# A minibinder against FliJ, mutation by mutation

The target is the flagellar export protein FliJ from Armatimonas sp.

Target sequence: MRRFRFRLETLLRVRNMAEQQAQAALSEAERGVASAERALTQILQEREQHRAYYARLQEQRTPDMALITASCQYTDIIEESLEAQRQQVRLALELRDTRRDALKHCRQECEVLEKLKSKKHQQHQQEAAAEEQAWLDEVAILRLSRA

Starting binder sequence: SRKRDLIALIFELLREIRSLRASGGGSFPLPLPLISQVFQLFKEIDELEDEDEDEDEDEDEDE

Predicted structure:
């Protein structure tokens, strides 16, 4: 029985490597989203903690104006940081979506070659079975002619 | 005083954060460790004020 050889095996291997690289790129982008979302959550938590501190500061009988000024400046920085970090989350999500589309394309290319390989393998098996049947028929005819 | 030193450090850190943000533009990654340190300084001032209140209460107990 002849071994099946797929003539485009090298191209299939190259496409599989490209898919693996695209999967790694997507995984990296997904970690980037998680990191950006953790940073956003941290800034939101610090803003809430500071709001509680600021409320206590405003309830003092003799408020320290230097502390109030520093607290206001910190609040401004936090709000600016939130806006910048929301943009970083948006950019990370866009990159992830781009890498998902690239991976989808790579998988489609691999699928085309895998289907062709499967079809060629099935054709090879059918040819081998037809050759065996033809040989068996020939043997049967020879046995009958000796009768 | 210790409180005034901590406030001065807060203003210095706030200035540094604004300088880093200005030099990096709108897409600059945030200096989260510095931002967290500013809040730590606020918490240290809060602890100092709590200690001053406790000292006043301890003096009353001694009398």
């Amino acid at each position: 029985m002849r071994r099946f050889r797929f003539r485009l095996e090298t191209l299939l291997r190259v496409r599989n490597m490209a898919e693996q690289q695209a999967q790694a790129a997507l995984s990296e982008a997904e970690r980037g989203v998680a990191s950006a979302e953790r940073a956003l959550t941290q800034i939101l938590q610090e803003r809430e903690q500071h709001r509680a501190y600021y409320a206590r500061l405003q309830e003092q009988r003799t408020p320290d104006m230097a502390l109030i000024t520093a607290s206001c400046q910190y609040t401004d920085i936090i709000e600016e940081s939130l806006e910048a970090q929301r943009q970083q989350v948006r950019l990370a999500l866009e990159l992830r979506d781009t890498r998902r589309d690239a991976l989808k394309h790579c998988r489609q290319e691999c699928e085309v070659l895998e289907k062709l390989k499967s079809k060629k393998h099935q054709q090879h098996q059918q040819e081998a079975a037809a050759e065996e049947q033809a040989w068996l028929d020939e043997v049967a005819i020879l046995r009958l002619s000796r009768a | 005083s210790r409180k005034r030193d901590l406030i001065a450090l807060i203003f210095e850190l706030l200035r540094e954060i604004r300088s880093l943000r200005a030099s990096g533009g709108g897409s600059f990654p945030l200096p989260l460790p510095l931002i967290s340190q500013v809040f730590q300084l606020f918490k240290e001032i809060d602890e100092l004020e709590d200690e001053d209140e406790d000292e006043d209460e301890d003096e009353d107990e001694d009398e």

All structures and outcomes here are computed rather than measured, so real binding may differ.

## The aromatic contacts and binder position 36

Incorporating F11->L in the binder's first helix and E49->K in its second is predicted to reduce affinity. The ring of F11 rests against target T69, A70 and Q73, whereas the smaller leucine reaches only A70. K49 keeps the hydrogen bond that E49 makes to target Q60, but binder S36 loses its hydrogen bonds to target Q42 and E46. Thinner packing is a plausible cause, though the charge reversal may also matter.

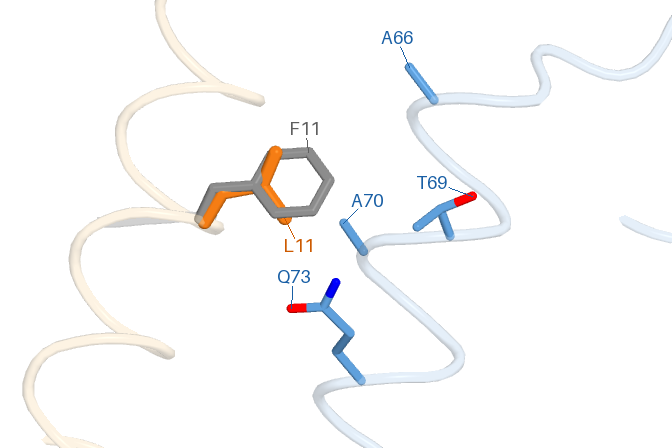
F11->L beside target A66, T69, A70 and Q73, with the old side chain in gray, the new one in orange and target residues in blue. Throughout, dashed lines are the polar contacts of just the one model drawn; a bond that most other predictions lack is treated as absent in the text.

The next design pairs S36->H with F42->N, both in the second helix, and is predicted to weaken binding greatly. In the starting design, F42 nestles among target H50, Y53, L67, A70, S71 and Y74. A small, polar asparagine probably cannot fill that largely hydrophobic site, and histidine may disturb the hydrogen bonds of S36. The mutant cannot be placed reliably on the target, so its contacts are unknown.

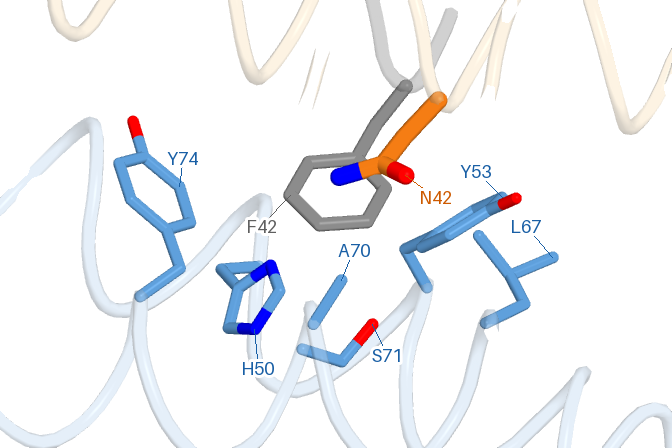
F42->N among target H50, Y53, L67, A70, S71 and Y74.

The variant with L14->Y and F42->T is modelled as a far worse binder than the best design so far, which is still the starting one. Binder L14, in the first helix, lies against target Q73 and Y74, where tyrosine may be too bulky. Threonine, like asparagine, takes away the broad ring at position 42. No dependable complex emerges, and although both F42 replacements point the same way, neither is tested alone.

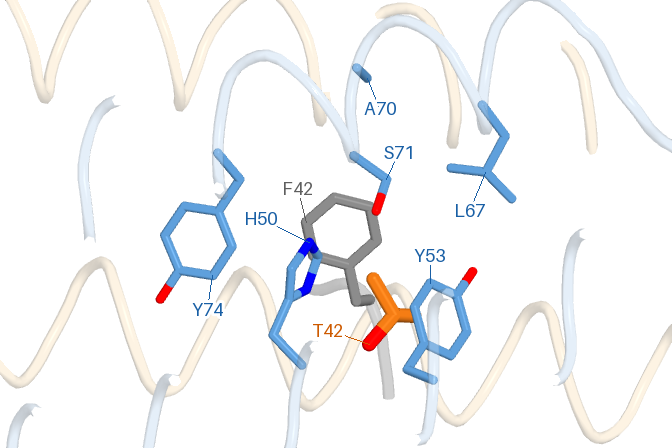
F42->T with target H50, Y53, L67, A70, S71 and Y74.

S36->R with E49->Y, compared with the starting design, is predicted to reduce affinity. Both original residues make hydrogen bonds, S36 to target Q42 and E46, and E49 to target Q60. Arginine might seem a natural partner for target E46, but its length may not suit a spot that serine already reaches. The binder's placement is too uncertain to check this.

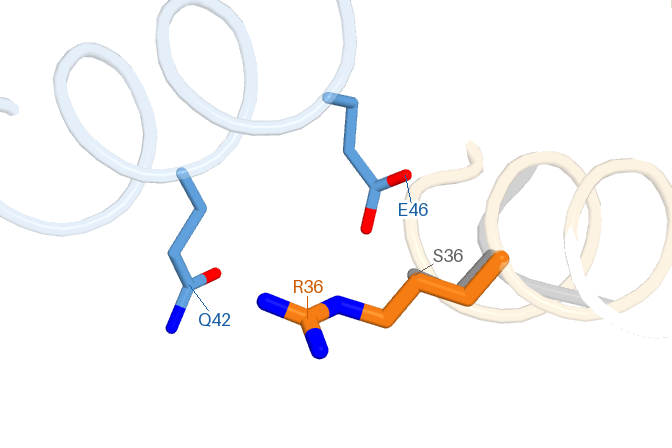
S36->R beside target Q42 and E46.

Combining the same S36->R with I10->L is also expected to lower affinity. Binder I10, in the first helix, only grazes target A70, and leucine is a conservative replacement. Again the new contacts cannot be trusted, but the recurring arginine suggests that position 36 prefers a small polar residue. None of the mutations so far is carried forward.

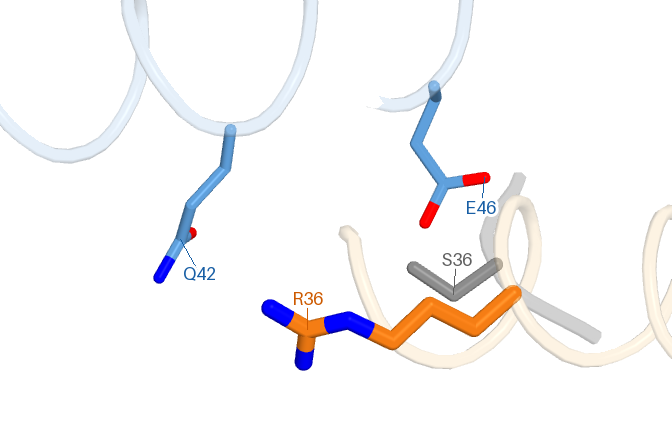
S36->R, from the design that includes I10->L, near target Q42 and E46.

## The ends of the helices

R18->N, late in the first helix, and F28->Q, early in the second, are together predicted to strengthen binding. R18 leans on target I77, while N18 only brushes target Q73 and I77, and neither residue at position 28 holds a steady contact. Elsewhere, binder F11 gains target A66, and binder R21 shifts its packing from target E80 to I77. These contacts do not clearly explain the gain. Both mutations are carried forward.

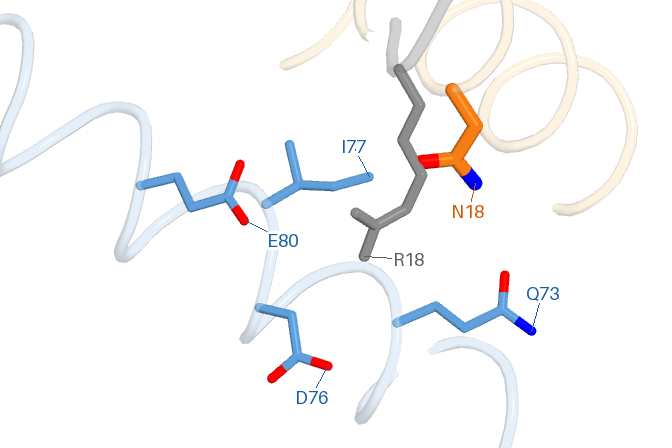
R18->N alongside target Q73, D76, I77 and E80.

The design adding K3->N and E49->I is computed to be a far worse binder than the best design so far. K3, at the start of the first helix, forms a salt bridge with target D64 that neutral asparagine cannot reproduce. Binder E49 by now only skims target Y53, Q60 and L67. Losing the salt bridge is therefore a reasonable suspect, but there is no reliable structure of the mutant to separate the effects.

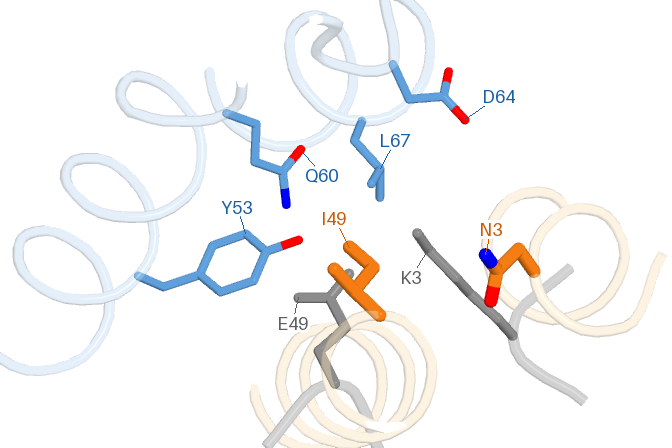
E49->I and K3->N with target Y53, Q60, D64 and L67.

L32->I and L48->V, near opposite ends of the second helix, are predicted to reduce affinity sharply relative to the best design so far. L32 sits against target I43, while L48 has no lasting contact. Both replacements branch next to the backbone, which tends to suit a helix less well than leucine, and isoleucine may also fit the target differently. With the binder's position unresolved, these remain guesses.

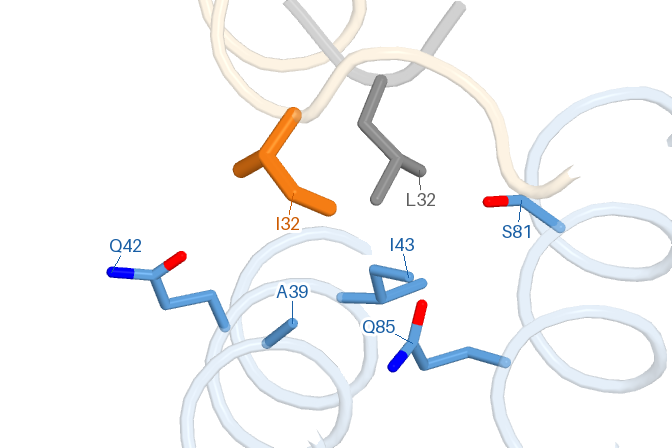
L32->I near target A39, Q42, I43, S81 and Q85.

Incorporating G25->A in the connecting loop and D46->E in the second helix is expected to boost affinity. Position 25 makes no steady target contact in either form. Binder E46 keeps the aspartate's contact with target Y53 and its salt bridge to target R56, and the longer side chain now also packs against R56. Binder I35 gains a backbone hydrogen bond to target Y74 and contact with target I78, while binder E49 gains a hydrogen bond to target Y53. Extra reach may help, though the loop could contribute too. Both mutations are kept.

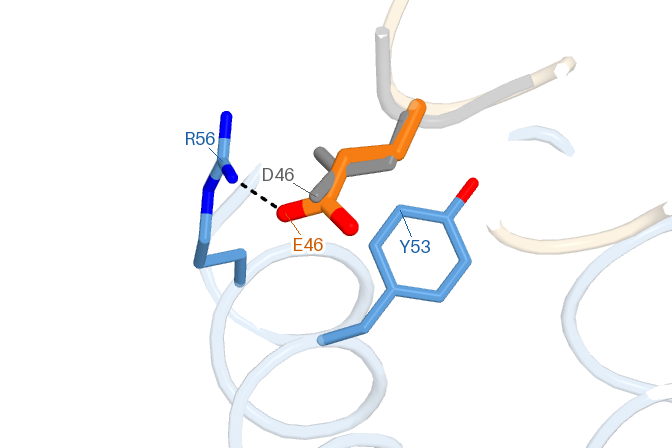
Binder D46->E beside target Y53 and R56.

## Along the two helices

L30->P and F39->P, both in the second helix, are predicted to weaken binding. Position 30 loses its contact with target E80, and position 39 goes from touching target E46 and Q49 to touching E46 and Y74. Binder L32 also lets go of target I43, and binder I35 of target Y74. Proline cannot donate a backbone hydrogen bond, so a distorted helix could explain why the losses spread to unmutated residues.

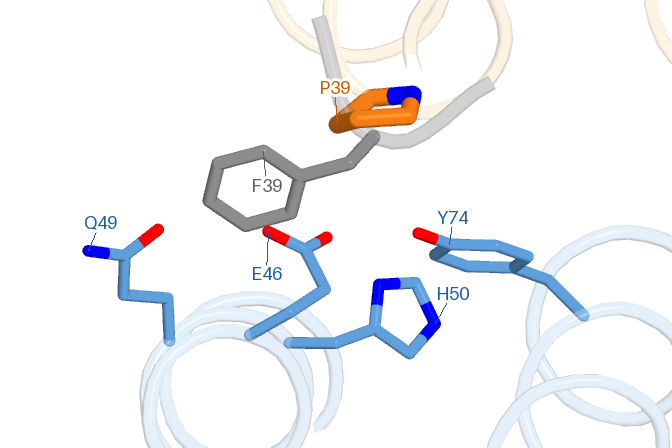
F39->P among target E46, Q49, H50 and Y74.

The R4->N variant is modelled as about as good a binder as the best design so far. Neither side chain at this early position in the first helix engages the target steadily, which may be why removing the charge matters little. The mutation is not adopted.

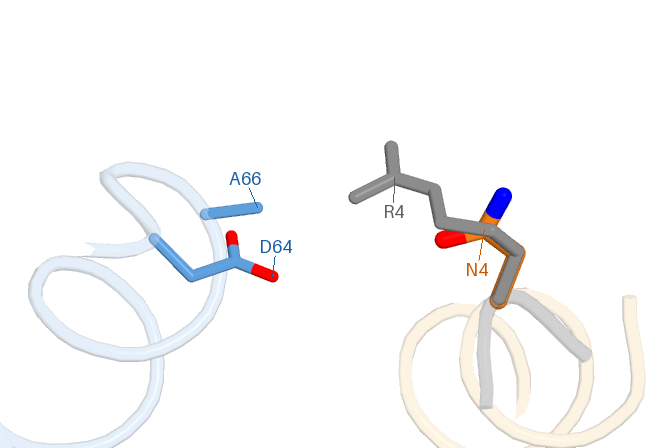
R4->N with target D64 and A66.

R21->L with E46->V, compared with the best design so far, is predicted to reduce affinity. R21, late in the first helix, rests on target I77 and forms a salt bridge with target E80, whereas leucine makes only glancing contacts. V46 still touches target Y53 but loses the salt bridge to target R56. New packing by binder L14 and N18 against target I77 apparently fails to make up for the missing charge pairs.

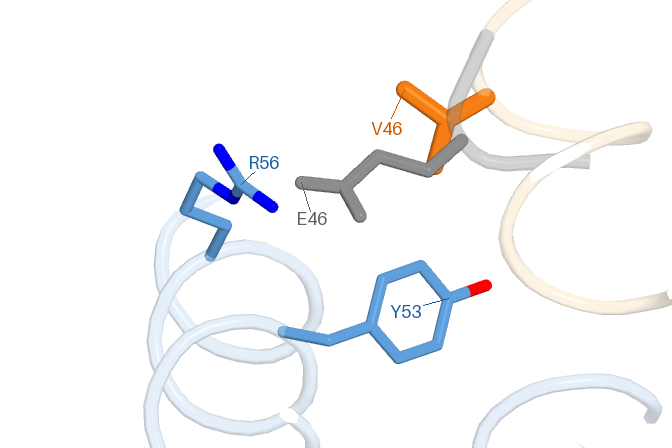
Binder E46->V beside target Y53 and R56.

Introducing K3->A and L14->T into the first helix is expected to lower affinity. Alanine gives up the salt bridge to target D64. L14 lies against target A70, Q73 and Y74, while the shorter, more polar threonine touches Q73 and I77. Either loss could be responsible, and both agree with the earlier designs that mutate these positions.

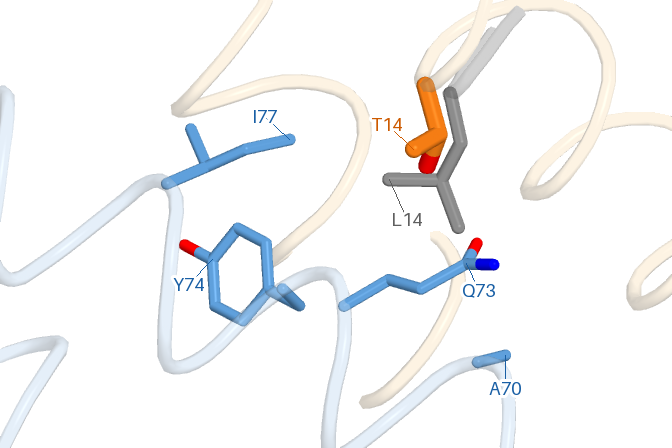
L14->T among target A70, Q73, Y74 and I77.

## On either side of the connecting loop

P31->I, a single mutation early in the second helix, is predicted to strengthen binding. The proline has no steady contact, and the isoleucine hardly reaches target S81. However, binder Q28 gains a hydrogen bond to the backbone of target S81, binder L14 gains packing against target I77, and binder R21 against target E80. The benefit is probably indirect, with the removal of proline letting the helices settle more favorably. This mutation is carried forward.

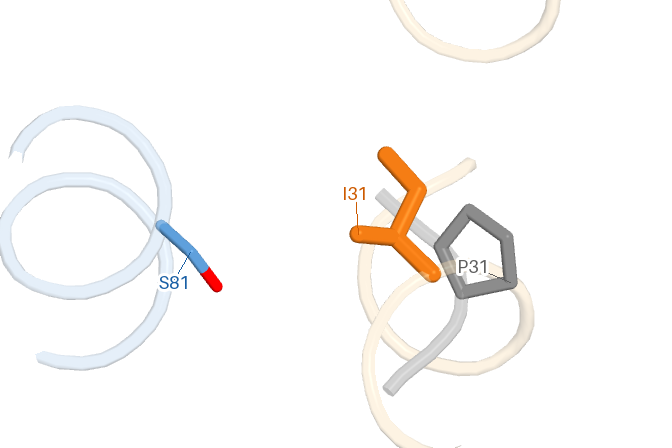
P31->I near target S81.

The design with L32->N and E46->L is computed to be a far worse binder than the best design so far. N32 still touches target I43, but offers a polar amide to a hydrophobic partner. L46 lies against target Y53 and R56 but cannot form the salt bridge. Binder Q28 also loses hydrogen bonds to target Q85 and the backbone of target S81. The likely lesson is that a contact can persist while its chemistry becomes unsuitable.

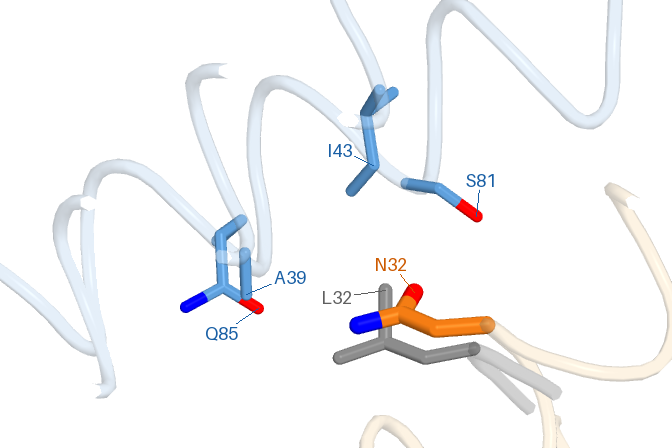
L32->N with target A39, I43, S81 and Q85.

N18->R, which restores the starting residue, is predicted to roughly preserve the affinity of the best design so far. Arginine again rests on target I77, which asparagine only grazes, yet this brings no clear benefit. That hints that F28->Q matters more in the earlier pair, although the background has since changed. N18 stays.

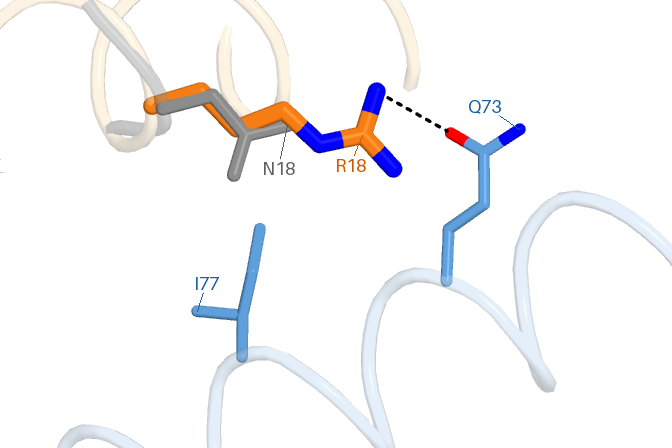
N18->R beside target Q73 and I77.

## The whole interface

The best design overall carries R18->N, G25->A, F28->Q, P31->I and D46->E. It is predicted to bind far better than the starting design, with moderate confidence in the modelled interface.

Final binder sequence: SRKRDLIALIFELLREINSLRASGAGSQPLILPLISQVFQLFKEIEELEDEDEDEDEDEDEDE

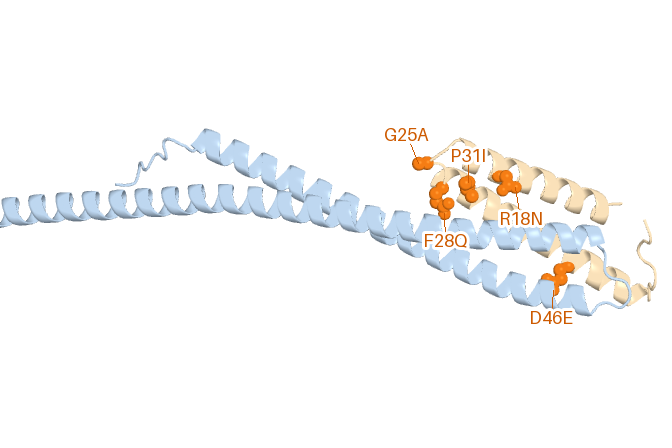
The final complex, with the target in pale blue, the binder in pale orange and the side chains that differ from the start as orange spheres.

The predictions favor large hydrophobic side chains against the target's stretch from L67 to I77. Binder F42 sits between target H50, Y53, L67 and Y74, while binder F11 and L14 cover the neighboring surface. Binder I7, I17, I35, V38 and I45 add packing, though no design tests them. Further along, binder L32 meets target I43, and binder F39 meets target E46 and Q49.

Around this core, the predictions favor complementary charges: binder K3 with target D64, binder R21 with target E80, and binder E46 with target R56. They also favor a small hydrogen-bonding serine at binder position 36, glutamine at 28 facing target S81 and Q85, and isoleucine over proline at 31.

They disfavor shrinking the binder's aromatic residues, neutralizing its salt bridges, enlarging S36, replacing L14 or L32, and adding prolines to the second helix. These cautions all come from paired mutations, so they are firmest where different designs agree.